Shaping a minibinder against a DUF411 domain protein

A site that mixes exposed hydrophobic side chains, acidic groups and open backbone, much of it on loops, poses an awkward chemical problem. A binder has to cover the greasy parts while compensating the polar groups for the water it displaces. Here that site belongs to a DUF411 domain-containing protein from Hyphomicrobiales, and its partner is a 65-residue minibinder.

The target sequence is MSVYKTPWCGCCEAWVEAMKDAGYAVTVQDLEDLTQIKKQAEVSPDLEGCHTAVLDGERQYVLEGHVPLDAIDKLLREEPDMRGIAAPGMPAGSLGMGDDSDAEYNVYAFTGSSADTPQLFYQAGRD

The starting binder is DYEYVIDRMYDDWEIPEILAENDDYVRFLLRFRMKYSGFYYLGTFRYDRDENKLYMESAERVPPR

Every structure and every effect on binding described here comes from computation, not experiment.

At the outset, V5, R8 and M9 on the binder's first helix gather around target W8, and R8 forms a salt bridge with target E32. On the binder's fourth strand, K53 pairs with target E13, L54 makes backbone hydrogen bonds to target W8 and G10, and M56 lies against target C50, M90 and M97. A binder loop carrying K35, Y36 and S37 meets the target between D33 and E48. Each round makes one or more swaps in the template, meaning the best design so far.

The first round makes F39L on the binder's third strand, and the binder is predicted to hold the target about as before. Phenylalanine rests on target P45 and D46, whereas leucine only grazes them, and the salt bridge from binder R61 to target D46 also goes. These contacts apparently contribute little. The template stays as it is.

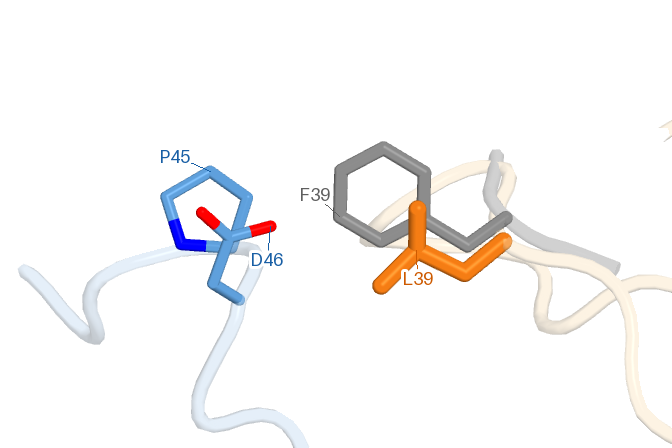
F39L beside target P45 and D46, with the old side chain gray, the new one orange and target residues blue. Throughout, dashed lines are the polar contacts of just the one model drawn; the text counts only contacts that most of the models share.

Round two combines Y41F on the third strand with L54F on the fourth, and by the model's reckoning this is a weaker binder than the template. Position 41 trades a faint contact with target E48 for faint ones with G89 and M90, while position 54 keeps its backbone bonds to target W8 and G10. Such small shifts do not explain the loss or show which swap causes it. Neither is kept.

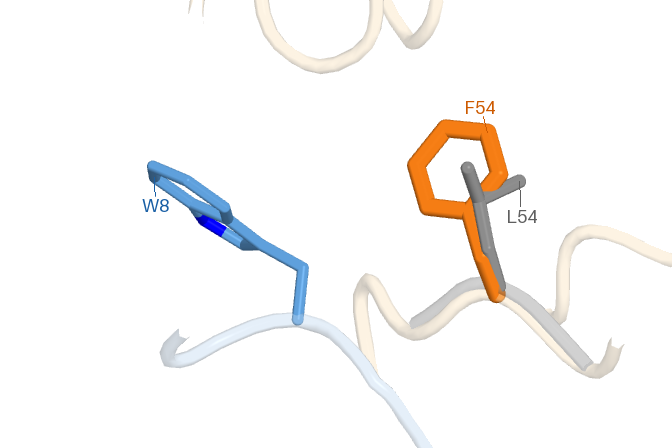
L54F beside target W8.

Introducing K35N and Y36L together in the binder loop is expected to lower binding sharply. Asparagine hydrogen-bonds to target D33, where lysine had simply leaned. Tyrosine had spanned target T35, K38, K39, V43, P45 and E48; leucine loses T35 and the hydrogen bond to the V43 backbone, though its own backbone now bonds to E48. Binder S37, F39 and K53 also shed some packing. Losing the broad ring may be the trouble, but this pair cannot establish that, and both swaps are dropped.

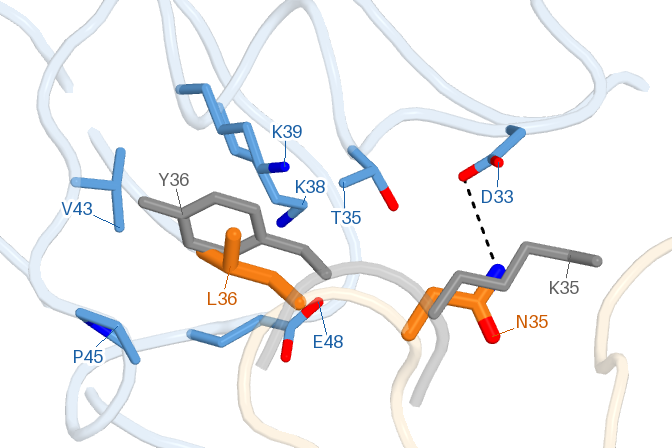
Y36L and K35N among target D33, T35, K38, K39, V43, P45 and E48.

Round four brings R31Y and Y55W, and predicted affinity improves. Position 31, on the second strand, has no persistent contact with the target in either form. On the fourth strand, tryptophan extends tyrosine's contact with target G10 to C11 and A14, and elsewhere binder Y41 settles against target M90. The larger indole covering more of a target helix is a plausible cause, although neither swap is tested alone. Both enter the template.

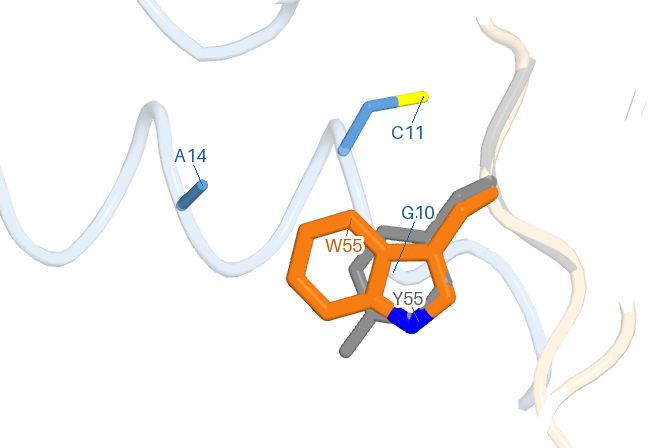
Y55W against target G10, C11 and A14.

With Y36F, computed binding is essentially unchanged relative to this new template. Removing the hydroxyl costs the loop its hydrogen bond to the backbone of target V43, but the ring keeps all the same neighbours. That suggests the ring's packing matters more than the hydroxyl. The template retains tyrosine.

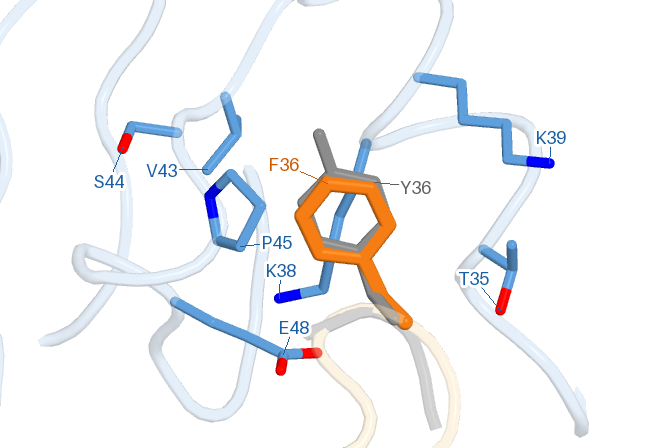
Y36F among target T35, K38, K39, V43, S44, P45 and E48.

Round six makes F39Y, and the modelled binder engages the target about as readily as before. The ring still lies on target P45 and D46 and adds a hydrogen bond to D46. A carboxylate can be just as well served by water, which may be why the new bond earns so little. The swap is not carried forward.

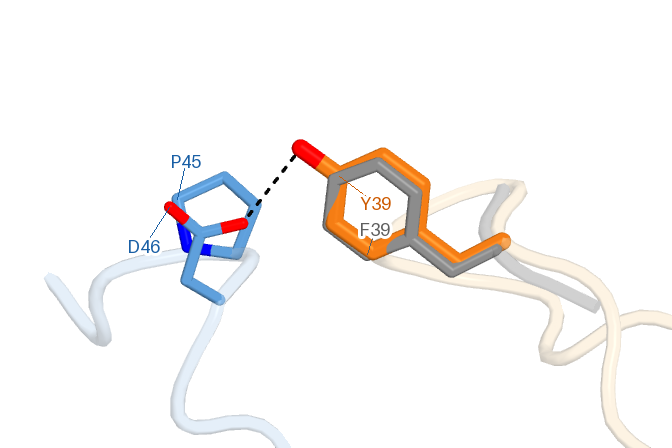
F39Y beside target P45 and D46.

The K35P variant is, by the model's reckoning, a weaker binder than the template. Lysine lies along target D33, while proline gives that up and merely brushes target T35. Proline also restricts the backbone and removes its amide hydrogen, so the cost could come from the loop's shape as well as the lost contact. Lysine stays.

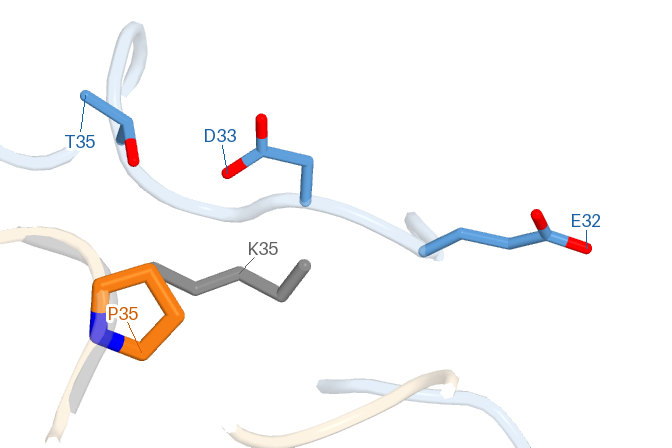
K35P near target E32, D33 and T35.

Introducing S37D in the same loop is predicted to lower binding greatly. Serine fits against target P45 and E48 and hydrogen-bonds to E48 through both backbone and side chain. Aspartate loses those bonds and scarcely reaches either residue, probably because its charge repels the glutamate. Nearby, binder M34 and K35 lose target E48 and D33 respectively, while binder Y36 picks up target L34, as though the loop has shifted. The swap is discarded.

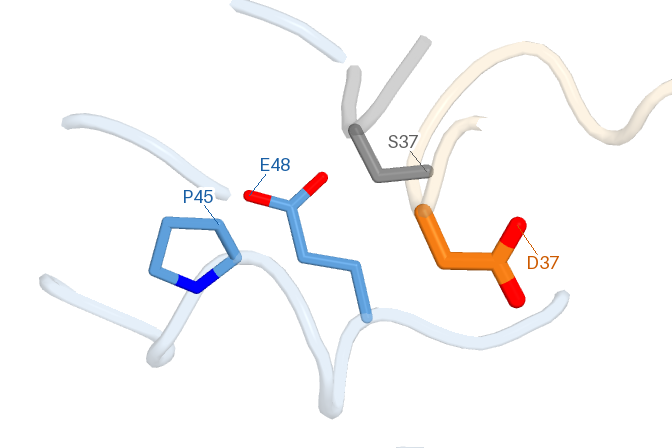
S37D beside target P45 and E48.

Round nine tries Y36Q, and predicted affinity worsens. Glutamine keeps target T35 and K38 but loses K39, V43, P45 and E48. The backbone bond from binder S37 to target E48 goes too, although binder Y41 gains a hydrogen bond to that glutamate. A flexible polar chain seems a poor substitute for a flat ring here, and the template is unchanged.

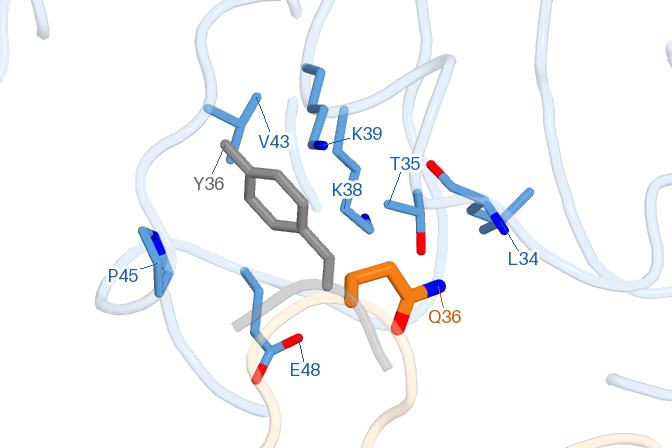
Y36Q among target L34, T35, K38, K39, V43, P45 and E48.

With Y36I and F39L together, computed binding deteriorates badly relative to the template. Isoleucine lets go of target K39 and V43, and leucine at 39 makes no lasting contact. Binder M9, K35 and S37 also lose their packing against target T6, D33 and P45 respectively. Since F39L was tolerated in the starting design, suspicion falls on Y36I. Neither swap goes forward.

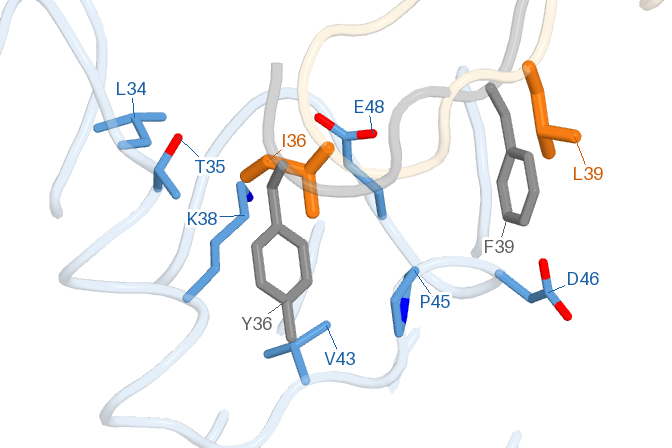
Y36I and F39L among target L34, T35, K38, V43, P45, D46 and E48.

Round eleven makes Y36I alone, and the binder is predicted to engage the target far less readily, so this swap suffices for a large loss. Isoleucine holds target K38, P45 and E48 and gains a backbone bond to E48, but loses T35, K39 and V43. Binder M9, K35 and S37 loosen as in the previous round. A short, branched side chain probably cannot span the ring's footprint, though the contacts do not explain why it fares worse than glutamine. Tyrosine stays.

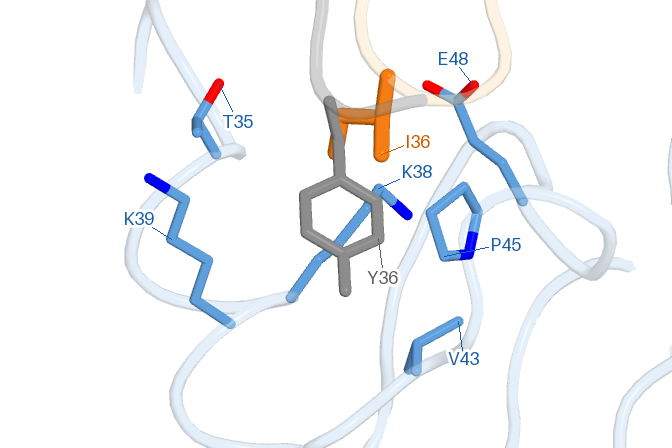
Y36I among target T35, K38, K39, V43, P45 and E48.

Next come V5L on the first helix and N52F on the fourth strand, a variant the model reckons far weaker than the template. Valine had rested on target W8, with asparagine just within reach of the same ring. Now the binder adopts a different pose, in which neither new side chain keeps hold of the target. Both swaps are set aside.

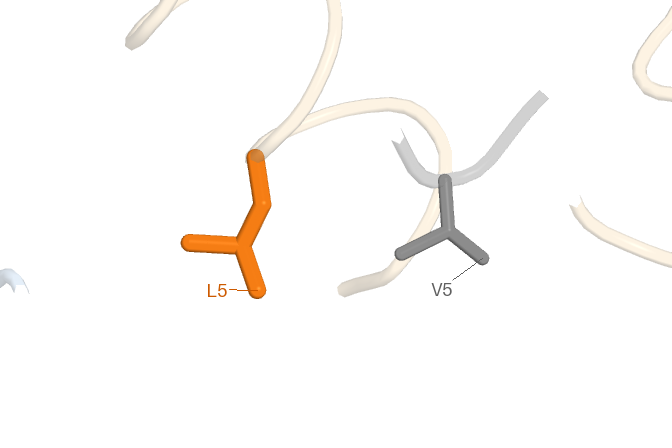
V5L with the old binder laid onto the new pose, and no target residue near enough to draw.

Introducing N52F by itself is also expected to lower binding steeply. Again the pose changes, and the light contact with target W8 disappears, so V5L is not needed for such a disruption. A bulky hydrophobic ring may not fit the local structure that the small polar asparagine supports, though so faint a contact cannot settle the mechanism. The template keeps N52.

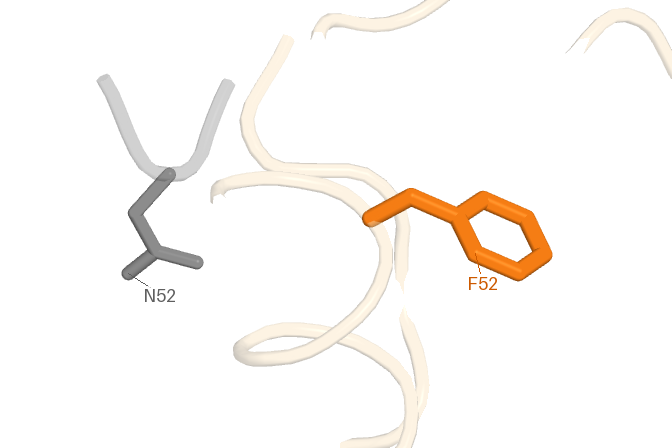
N52F with the old binder laid onto the new pose, and no target residue near enough to draw.

Round fourteen brings D1G at the binder's amino terminus, and predicted affinity improves. Neither aspartate nor glycine has a stable contact with the target, and the only gain is binder M9 reaching target C9. Removing a charge or freeing the backbone might let the first helix settle differently, but the contacts give no direct explanation. G1 joins the template.

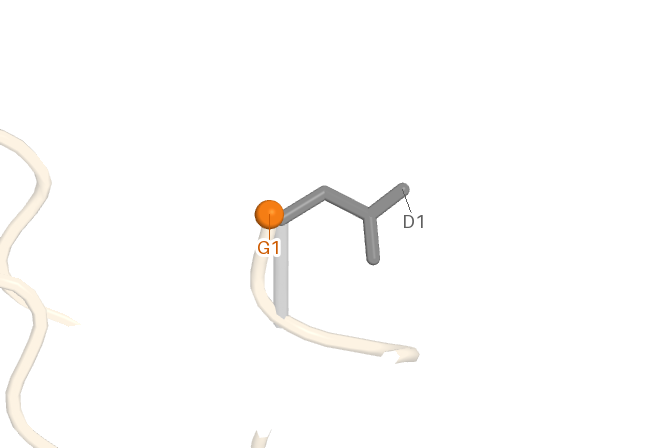
D1G, with no target residue close enough to draw.

With V5L and F39L together, modelled binding deteriorates relative to the updated template. Leucine at 5 still meets target W8, while leucine at 39 draws back from target P45 and D46. That same retreat was harmless in the first round, which points toward the helix swap without proving it. Neither is kept.

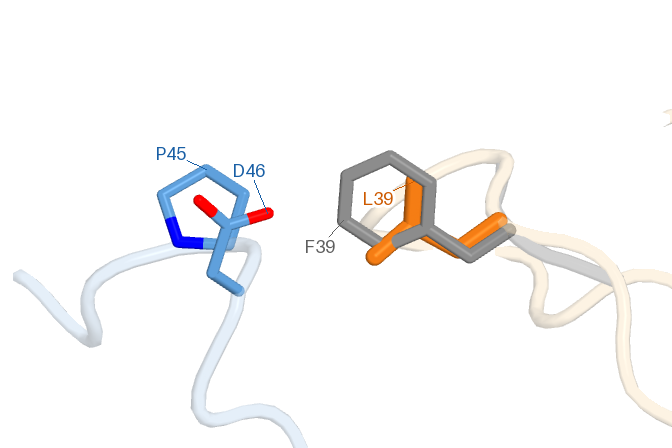
F39L next to target P45 and D46.

Round sixteen makes F39I, and the binder is predicted to hold the target much as before. Isoleucine only skims target P45 and D46, where the ring had rested, and binder K53 loses its contact with target G10. Close packing at position 39 again looks dispensable. With nothing gained, phenylalanine remains.

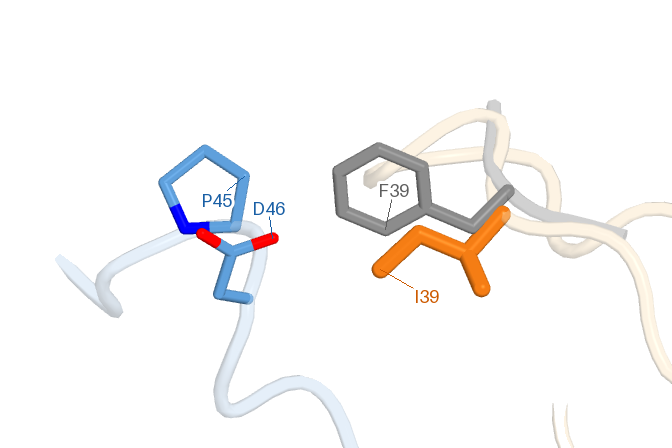
F39I beside target P45 and D46.

V5L on its own gives, by the model's reckoning, a weaker binder than the template. Both side chains touch target W8, but with leucine present, binder M9 loses target C9. The extra bulk may hold the helix a little differently against the tryptophan. This swap could therefore account for the loss in round fifteen, and valine stays.

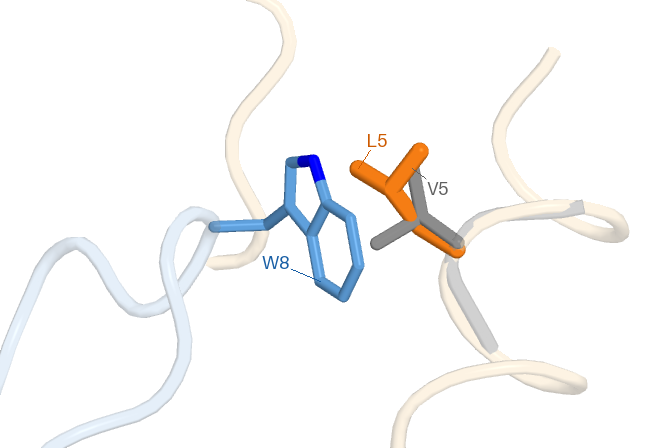
V5L against target W8.

Introducing M56A on the fourth strand is predicted to raise binding. Methionine had reached target C50, M90 and M97, and alanine keeps only M90. In exchange, binder F45 meets target M90, binder S58 meets target A92, and binder A59 forms a backbone-to-backbone hydrogen bond with M90. Binder M9 and Y41 lose target C9 and M90 respectively. The likely reading is that trimming the side chain lets the strand lie closer to this target loop. A56 is kept.

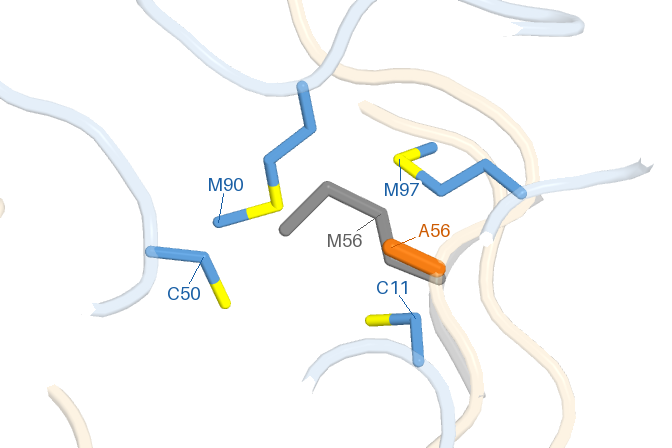
M56A among target C11, C50, M90 and M97.

The best design overall thus carries D1G, R31Y, Y55W and M56A. It is predicted to bind far better than the starting design, and its interface is modelled with confidence.

Its sequence is GYEYVIDRMYDDWEIPEILAENDDYVRFLLYFRMKYSGFYYLGTFRYDRDENKLWAESAERVPPR

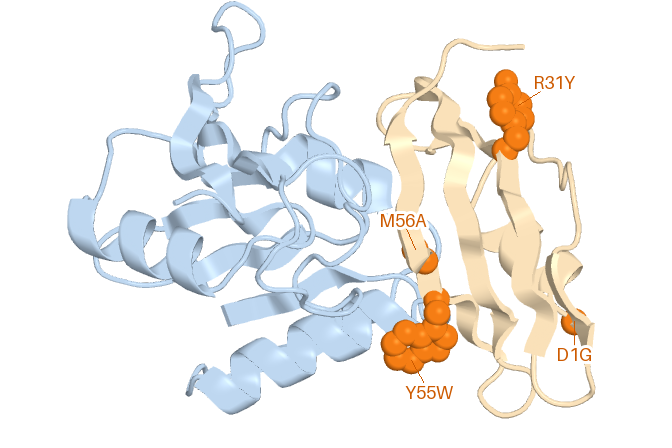
The whole final complex, with the target pale blue, the binder pale orange and the side chains that differ from the start as orange spheres.

What the predictions favor in the binder loop is an aromatic ring at 36, either tyrosine or phenylalanine, spread across target T35, K38, K39, V43, P45 and E48. Beside it they favor serine at 37, hydrogen-bonded to target E48, and lysine at 35 against target D33. Isoleucine or glutamine at 36, aspartate at 37 and proline at 35 are best avoided. Binder position 39 is permissive, accepting aromatic and aliphatic side chains about equally.

Along the binder's fourth strand, the predictions favor backbone pairing, from L54 to target W8 and G10 and from A59 to target M90, with a small side chain at 56. Tryptophan at 55 appears to suit the target helix, with the caveat that it arrives together with R31Y. The salt bridges from binder R8, K53 and R61 are present in the final model, but no swap tests those residues directly.

Around target W8, the predictions favor modest side chains on the binder: valine over leucine at 5, and asparagine strongly over phenylalanine at 52. They also prefer glycine to aspartate at the amino terminus, for reasons that remain unclear. Overall, this target appears to reward broad rings where it offers a surface to cover, and small residues where the binder's backbone needs to come close.